# Substitutions in an antibody against a DUF465 protein

The target was a DUF465 domain-containing protein from Pseudomonadota, possibly just one domain of it: MRDKIDTECFREYAKLRELRINHRDLDDLIDRLSHDPLVDQLRIRRLKKRRLILKDMITRLESDIIPDLDA

The starting design was an antibody Fv: VH: QVQLPESGPRLVKPSETLSLTCSVSGESIDNVFDTWTWIRQHPGKGLEWIGNIDLSGDTDYSPSLKTRLTISIDTSKNQFYLRLNSATAADTAVYYCAREQDQDYIIYRGISVEYVWGQGTTVTVSS VL: DIVMTQSPLSLPVTPGEPASISCRSSQSLRDSRGDYGLDWYLQKPGQSPQLLIYLASNRASGVPDRFSGSGSGTYFTLKISRVEAEDVGVYYCMQNLQEPPTFGQGTKVEIK

The predicted pose of the binder on its target:
């Protein structure tokens, strides 16, 4: 019981870290591509949509792991 | 191990709709950096890209097929689909599904590219 | 659409010999990062295509170092330094710079 609960919590924190890294990397990539006149406009829009999805995934996981911090 | 078996009717009559399913196993289809791709190979000819779809449902279609083509995805079933209306004999081919990672992401991350192809399924369009 | 033209279309080889396949695009495949959106695939008899080289010169995972890719702009080459019997099949170049991705006609490599 305890080992299962600890493992699940650890996986959630590891997943959150992974998602945050991926979001930062995607954000930097979009910024670089946005300044390139040779880049396909549809490719940039598709990446921006994926960035929004990733941000939503991060927000949901943060809410599950780190509840509201109101005093 | 990712696997991508294709399934669907192997014989399609002219003017009917060609419909195929790709069932993804070994990985989740809802990865933001993957695109799920259909490619076909005509008898005695080379490969032709058909189109792709991502987890959000955004599609890109070959211009030559676009007016007849629908690709869709169901992330809850871990499947994506090909539908090609008004089939003709020219649509006779081996159809592959494939996982393709976004090349801009791969270049940015400096990681090794890993593409995964299904085994292919032959679809014949004839009377 | 970017047209990809391979040469030769048929390449009989003797095991142990080098082999070279060329691929030409109707326009430059260079992106703004200086990379080339050009991939090489091998389809062995009875198998699905498998990736050999991506971005003109990078070997995919598990690909032997006897395979090498080079080229720039509109002209690209795949070289096999010492052909082995397992290398038979059809080789394709593909551009992945613009939609739709397009393939060369294929080069059939077979043992003499």
């Amino acid at each position: 019981m305890r080992d299962k609960i600890d493992t699940e919590c650890f996986r959630e924190y590891a997943k959150l870290r992974e998602l945050r890294i991926n979001h930062r990397d995607l954000d930097d990539l979009i910024d670089r591509l946005s300044h390139d006149p040779l880049v396909d406009q549809l490719r940039i829009r598709r990446l921006k949509k994926r960035r929004l999805i990733l941000k939503d995934m991060i927000t949901r996981l943060e809410s599950d792991i780190i509840p509201d911090l109101d005093a | 191990q990712v696997q991508l078996p294709e399934s669907g009717p192997r014989l399609v009559k002219p003017s009917e709709t060609l419909s195929l399913t790709c069932s993804v196993s070994g990985e989740s289809i809802d990865n933001v950096f993957d695109t799920w791709t259909w490619i076909r190979q005509h008898p005695g000819k080379g490969l032709e890209w058909i189109g792709n779809i991502d987890l959000s449902g955004d599609t890109d279609y070959s211009p030559s097929l676009k007016t007849r083509l629908t690709i869709s995805i169901d992330t809850s079933k871990n499947q994506f689909y090909l539908r090609l209306n008004s089939a003709t004999a020219a649509d006779t081919a081996v159809y592959y599904c494939a996982r393709e990672q976004d090349q801009d992401y791969i270049i940015y991350r400096g990681i090794s590219v890993e593409y995964v192809w299904g085994q292919g399924t032959t679809v014949t369009v004839s009377s | 659409d970017i047209v990809m033209t391979q040469s030769p279309l048929s390449l009989p080889v003797t095991p142990g010999e080098p082999a070279s396949i060329s691929c030409r695009s109707s326009q430059s495949l260079r992106d703004s990062r200086g990379d080339y959106g050009l991939d090489w695939y091998l389809q062995k008899p009875g198998q699905s295509p498998q990736l050999l080289i991506y971005l003109a010169s990078n070997r995919a995972s598990g690909v032997p170092d006897r395979f090498s890719g080079s080229g720039s702009g509109t002209y690209f080459t795949l070289k096999i330094s010492r052909v082995e019997a397992e290398d038979v099949g059809v080789y394709y170049c593909m551009q992945n710079l613009q939609e739709p991705p397009t393939f060369g006609q294929g080069t059939k490599v077979e043992i003499k």

Residues are numbered sequentially along each chain, with no antibody scheme, and the binder's are marked heavy or light. Every structure, gain, loss and tie described here was computed rather than measured.

The heavy chain made nearly all the starting contacts with a largely helical site. In CDR-H2, heavy Asp54, Asp58 and Asp60 formed salt bridges with a basic patch of target Arg46, Lys49 and Arg50. In CDR-H1, heavy Val32 lay against target Arg50, and heavy Phe33 against target Asn22 and Leu26. CDR-H3 reached from target Asp25 and Asp28 across to Arg43 and Arg50, while light Ser32 hydrogen-bonded to target Asp36.

Design 1. Heavy Arg109Ser, assessed against the target, gave no real change in predicted affinity. The arginine in CDR-H3 had formed a salt bridge with target Asp25, whereas serine only grazed target Arg32. That bridge appeared dispensable, and the starting design remained the baseline.

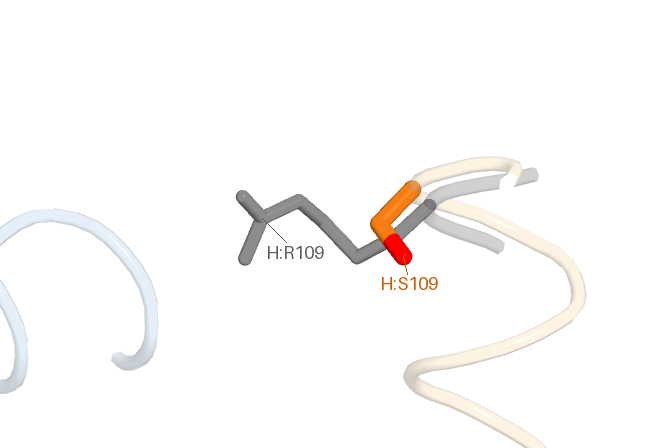
Heavy Arg109Ser, with no target residue near enough to draw; close-ups show old side chains in gray, new ones in orange and target residues in blue. Throughout, dashed lines are the polar contacts of just the one model drawn; the text counts only contacts that most of the models share.

Design 2. The heavy Asp54Tyr/Tyr108Phe variant's affinity was estimated to be lower than the baseline's. Heavy Asp54 had paired with target Arg46 and Arg50, and heavy Tyr108 had hydrogen-bonded to target Asp28. The substitutions removed both the charge and the hydroxyl involved, but with no reliable pose, neither could be singled out.

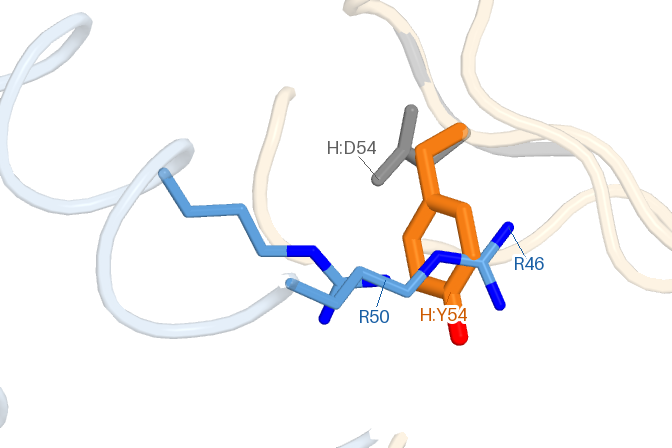
Heavy Asp54Tyr, overlaid on the earlier pose beside target Arg46 and Arg50.

Design 3. With heavy Ser56Pro and light Arg33Trp, the modelled grip on the target loosened. The serine had rested against target Lys49 and Ile53, while the CDR-L1 arginine skimmed target Arg32 and Leu33. Proline restricts a loop and tryptophan needs room, so either might have interfered, though the variant could not be placed with confidence.

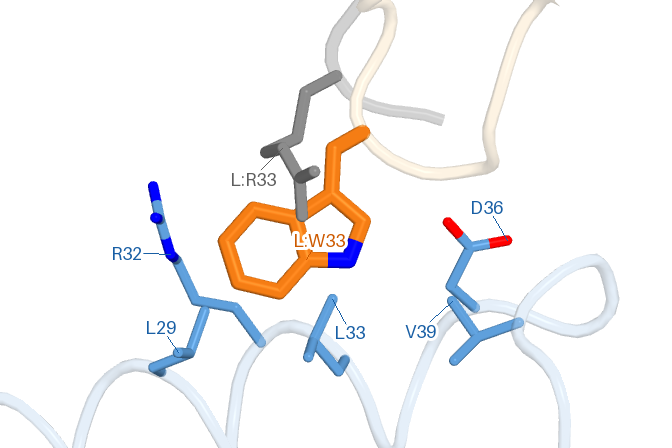
Light Arg33Trp, overlaid on the earlier pose near target Leu29, Arg32, Leu33, Asp36 and Val39.

Design 4. Heavy Asp60Trp left predicted affinity about where it was. A salt bridge to target Arg46 gave way to packing against target Leu42 and Arg46. Elsewhere, heavy Thr35 gained a hydrogen bond to target Arg50 and heavy Ser56 lost touch with target Lys49. The exchanges may have cancelled out, and the baseline stood.

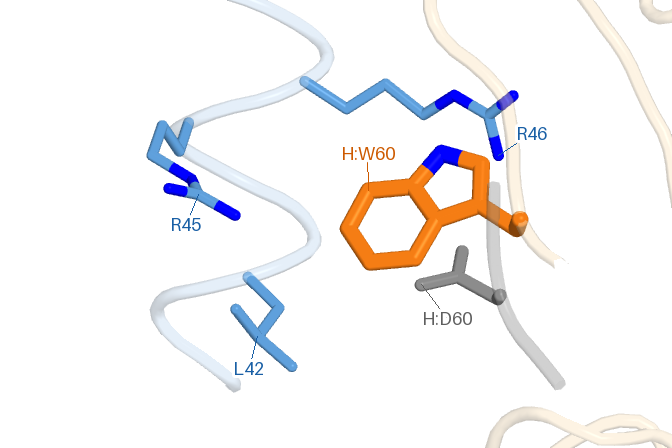
Heavy Asp60Trp with target Leu42, Arg45 and Arg46.

Design 5. For heavy Ser56Gln/Arg109Tyr, estimated affinity fell below the baseline's, and no dependable pose emerged. The pair lengthened the side chain beside target Lys49 and Ile53 and removed the charge facing target Asp25. Since design 1 had tolerated losing that charge, the glutamine or the tyrosine's bulk seemed likelier causes.

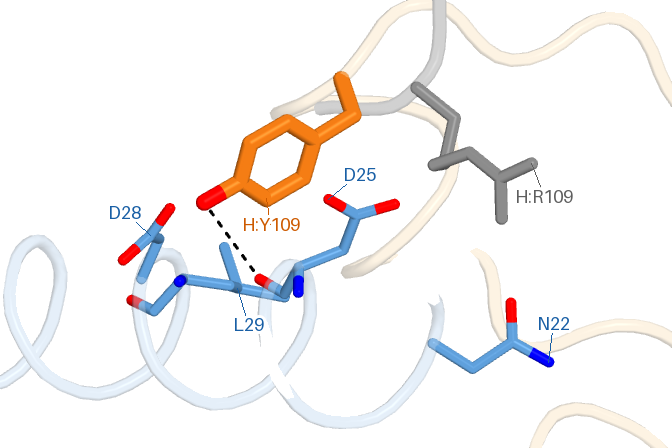
Heavy Arg109Tyr with target Asn22, Asp25, Asp28 and Leu29.

Design 6. Under heavy Val32Gln/Phe33Trp, the predicted hold weakened. The valine had packed against target Arg50 and hydrogen-bonded to it through the backbone, while the phenylalanine covered target Asn22 and Leu26. Two larger side chains may have crowded this stretch of CDR-H1, although the new pose was too uncertain to tell.

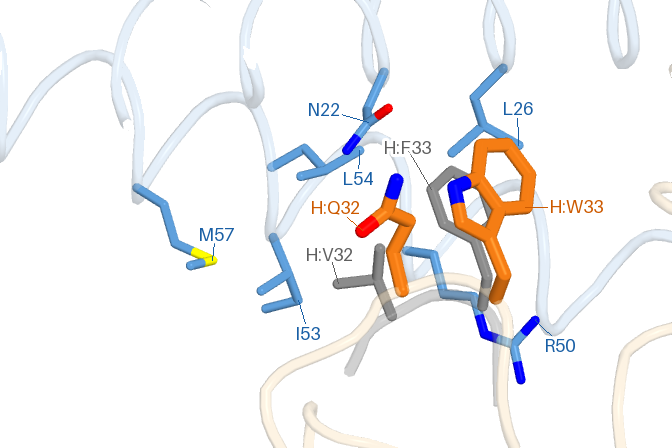
Heavy Val32Gln/Phe33Trp with target Asn22, Leu26, Arg50, Ile53, Leu54 and Met57.

Design 7. Heavy Asp60Phe brought a gain in predicted affinity and became the baseline. The phenylalanine only brushed target Arg46, giving up the aspartate's salt bridge, but light Glu99 in CDR-L3 now paired with that arginine. Any benefit probably came from this rearrangement more than from the ring's own contact.

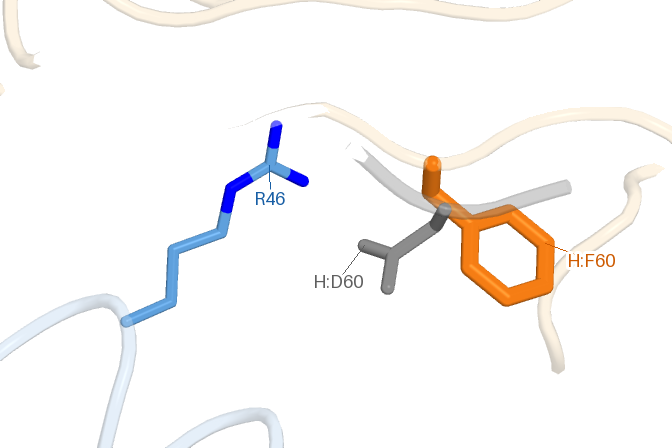
Heavy Asp60Phe with target Arg46.

Design 8. Heavy Ser56Gln, on its own, was estimated to bind more weakly than the new baseline. Serine had fitted against target Lys49 and Ile53, and glutamine yielded no trustworthy pose to explain the drop. The result suggested that glutamine had contributed to the loss in design 5.

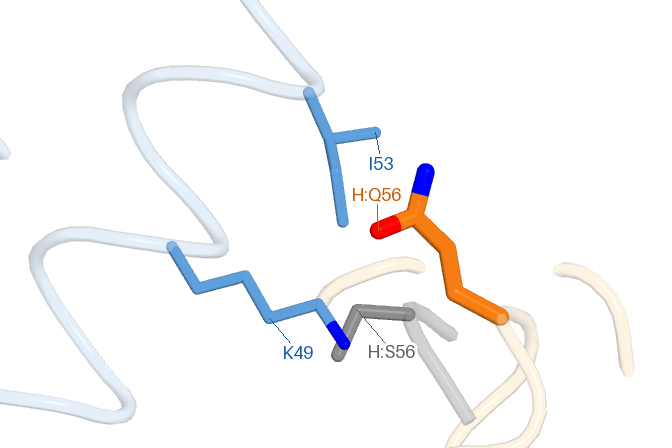
Heavy Ser56Gln with target Lys49 and Ile53.

Design 9. With heavy Phe33Leu, the computed grip slackened and the pose became uncertain. Leucine kept the hydrophobic character but lacked the flat ring that had covered target Asn22 and Leu26. This single substitution suggested that shape mattered here as well as hydrophobicity.

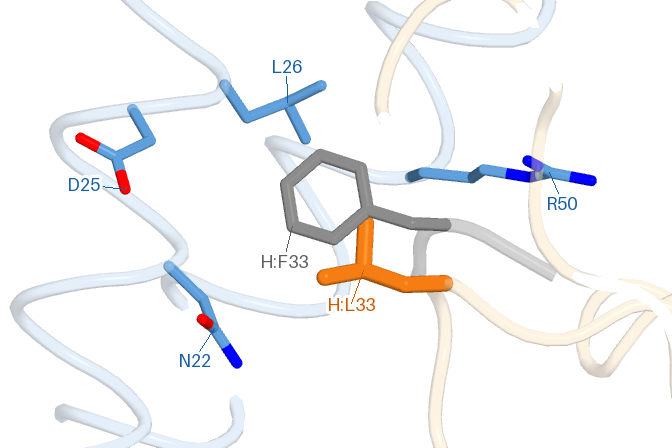
Heavy Phe33Leu with target Asn22, Asp25, Leu26 and Arg50.

Design 10. Heavy Ser56Arg produced no clear change in predicted affinity and was not kept. Arginine retained the contact with target Ile53 and reached target Asp56 for a salt bridge, while heavy Asp54 lost its bridge to target Arg50 and gained one to Lys49. A long side chain could apparently fit here, perhaps because it found a charged partner.

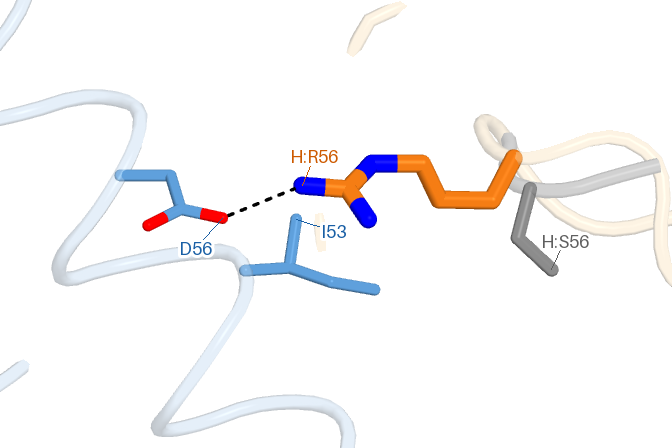
Heavy Ser56Arg with target Ile53 and Asp56, the old binder overlaid on the new pose.

Design 11. The heavy Asp30Gly variant's estimated affinity was lower than the baseline's. The CDR-H1 aspartate had leaned on target Met57, and glycine made no lasting contact. Lost packing, a more flexible loop or both could have been responsible.

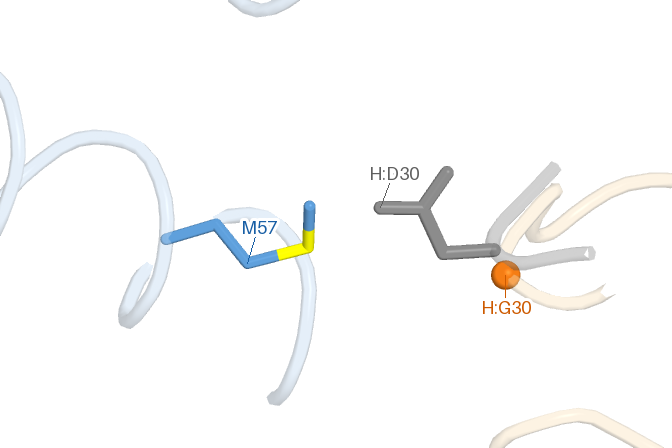
Heavy Asp30Gly with target Met57.

Design 12. With heavy Leu55Tyr/Tyr108Arg, the modelled hold loosened sharply, leaving no credible pose. The leucine had packed against target Ile53, and the tyrosine across target Asp25, Asp28, Leu29 and Arg32. Arginine might have suited the aspartates but repelled target Arg32, and the new tyrosine might have crowded target Ile53. Their effects could not be separated.

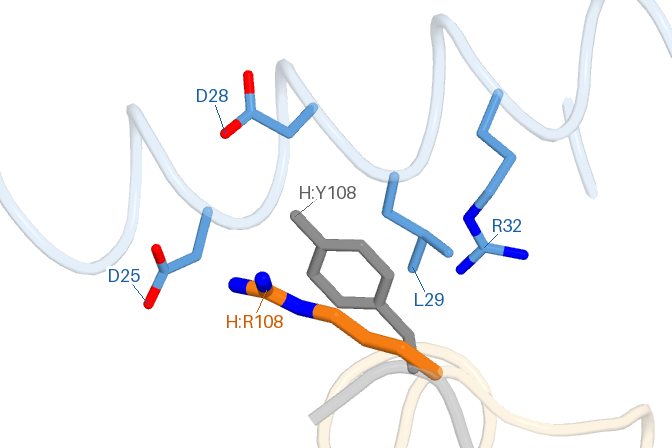
Heavy Tyr108Arg with target Asp25, Asp28, Leu29 and Arg32.

Design 13. Heavy Asp34Val/Tyr108Leu yielded a predicted gain, and both substitutions entered the baseline. The aspartate had hardly reached target Arg50, and valine made no consistent contact. Leucine gave up the hydrogen bond to target Asp28 but still packed against target Leu29 and Arg32, a good chemical match for their nonpolar carbons. The contacts did not reveal which substitution helped.

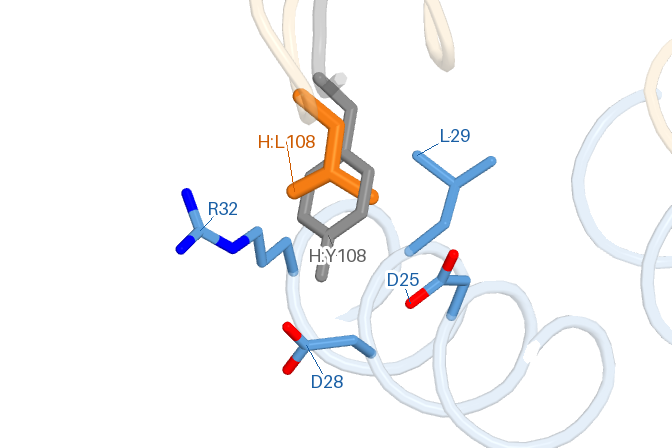
Heavy Tyr108Leu with target Asp25, Asp28, Leu29 and Arg32.

Design 14. For light Arg33Ile/Glu99Gln, estimated affinity lay far below the baseline's. Isoleucine removed a positive charge close to target Arg43, which in principle should have eased repulsion, while glutamine removed the charge paired with target Arg46. Losing that salt bridge was a plausible cause, but there was no reliable pose or single substitution to confirm it.

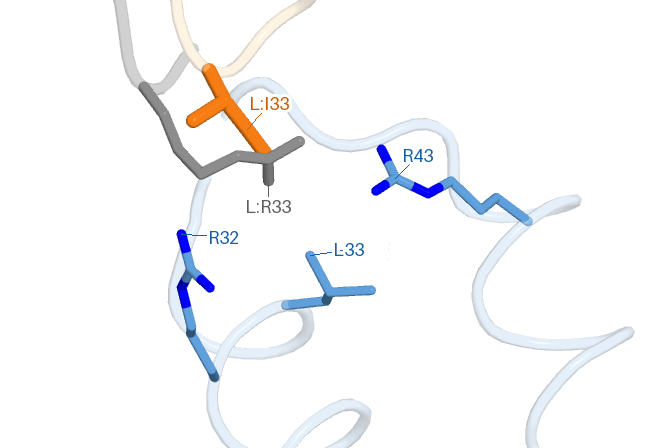
Light Arg33Ile with target Arg32, Leu33 and Arg43.

Design 15. With heavy Ser56Ala/Phe60Asp, the predicted grip tightened greatly, and this became the baseline. Alanine packed against target Lys49 as serine had, and the restored aspartate recovered its salt bridge with target Arg46. The heavy Thr59 backbone now hydrogen-bonded to that arginine in place of heavy Asn52 and Asp58. Heavy Asp102 gained a bridge to target Arg43, while heavy Asp30 lost one to target Lys15. Neither substitution could take sole credit, but since phenylalanine had beaten aspartate earlier, the preference at heavy position 60 may have depended on its surroundings.

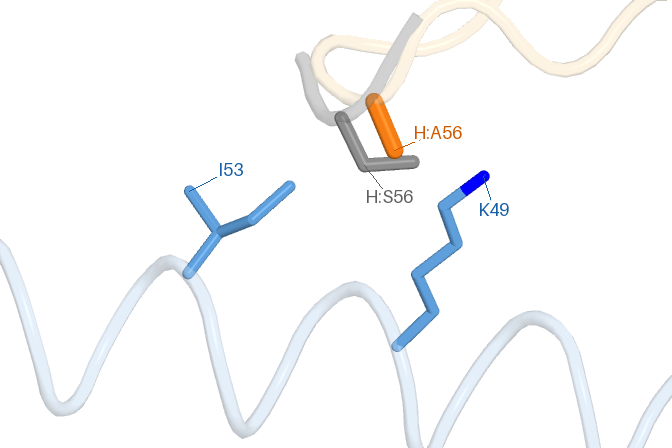
Heavy Ser56Ala with target Lys49 and Ile53.

Design 16. Heavy Phe33Asn/Ala56Trp caused a large loss in predicted affinity, with no convincing pose. Asparagine replaced the ring lying across target Asn22, Asp25 and Leu26, and tryptophan put a rigid bulk beside target Lys49. Both positions had been sensitive to single substitutions, so either could have contributed.

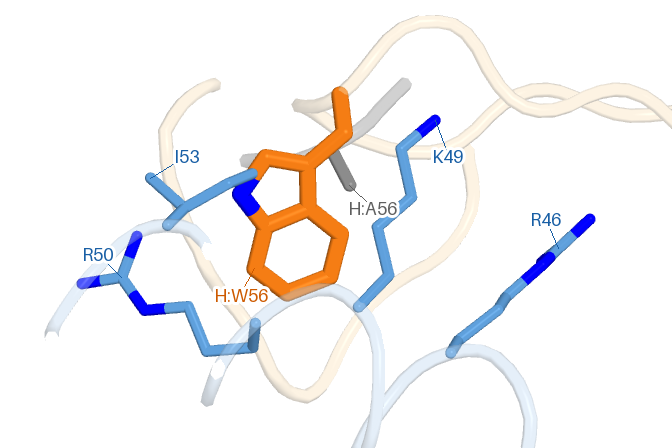
Heavy Ala56Trp with target Arg46, Lys49, Arg50 and Ile53.

Design 17. Heavy Thr35Tyr was estimated to bind less tightly than the baseline. Threonine in CDR-H1 had scarcely met target Arg50, whereas tyrosine both packed against it and hydrogen-bonded to it. However, light Ser32 lost its hydrogen bond to target Asp36, hinting that the larger residue had disturbed the fit elsewhere.

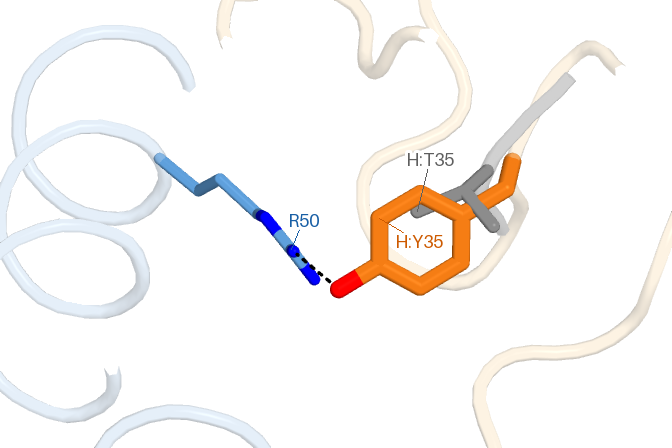
Heavy Thr35Tyr with target Arg50.

Design 18. With heavy Thr35Tyr/Gly57Glu, the computed hold weakened greatly. Tyrosine again engaged target Arg50, and also Arg46, while glutamate, like the glycine before it, found no stable partner. Heavy Leu55, Thr59 and Asp102 lost their contacts with target Arg50, Arg46 and Arg43, respectively. The drop exceeded that for tyrosine alone, suggesting that replacing the glycine distorted CDR-H2.

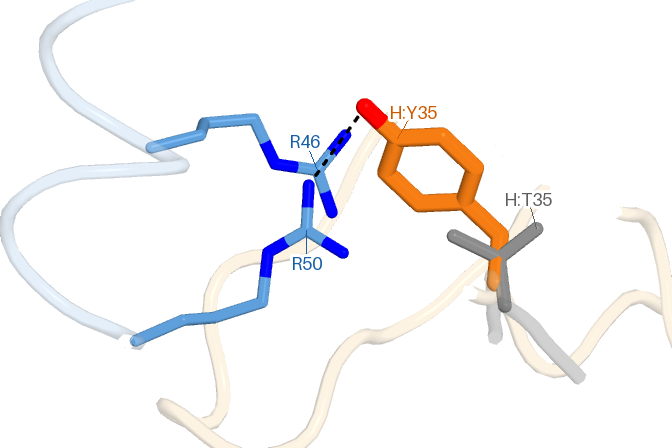
Heavy Thr35Tyr with target Arg46 and Arg50.

The best overall was design 15, which differed from the start by heavy Asp34Val/Ser56Ala/Tyr108Leu. It was predicted to bind far better than the starting design, with moderate confidence in the modelled interface.

Its sequence was: VH: QVQLPESGPRLVKPSETLSLTCSVSGESIDNVFVTWTWIRQHPGKGLEWIGNIDLAGDTDYSPSLKTRLTISIDTSKNQFYLRLNSATAADTAVYYCAREQDQDYIILRGISVEYVWGQGTTVTVSS VL: DIVMTQSPLSLPVTPGEPASISCRSSQSLRDSRGDYGLDWYLQKPGQSPQLLIYLASNRASGVPDRFSGSGSGTYFTLKISRVEAEDVGVYYCMQNLQEPPTFGQGTKVEIK

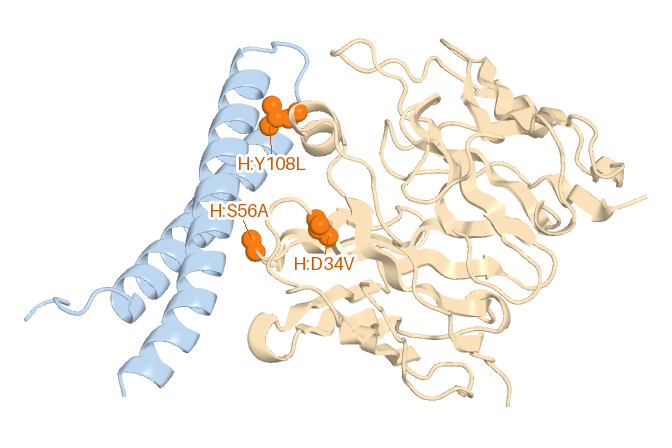
The final complex, with the target in pale blue, the binder in pale orange and side chains that differ from the start as orange spheres.

For this target, the predictions favored acidic side chains facing the basic patch. In the final model, heavy Asp54 paired with target Arg50, heavy Asp58 with target Lys49, heavy Asp60 with target Arg46, and heavy Asp102 and Asp104 with target Arg43. Target Arg46 had an acidic partner in every baseline, though not always the same one.

Around those charges, the favored packing came from heavy Phe33 over target Asn22 and Leu26, heavy Val32 against target Leu26, Arg50 and Leu54, heavy Leu55 against target Ile53, and heavy Asp30 against target Met57. Small heavy Ala56 and hydrophobic heavy Leu108 belonged to the best combination, although neither was tested alone.

The predictions argued against leucine at heavy 33, glycine at heavy 30, glutamine at heavy 56, tyrosine at heavy 35 and, probably, glutamate at heavy 57. They also advised caution about neutralizing heavy Asp54 or light Glu99, each changed only within a pair. An added salt bridge or hydrogen bond was not enough by itself, and the favored designs were those in which charge pairing and packing fitted together across the loops.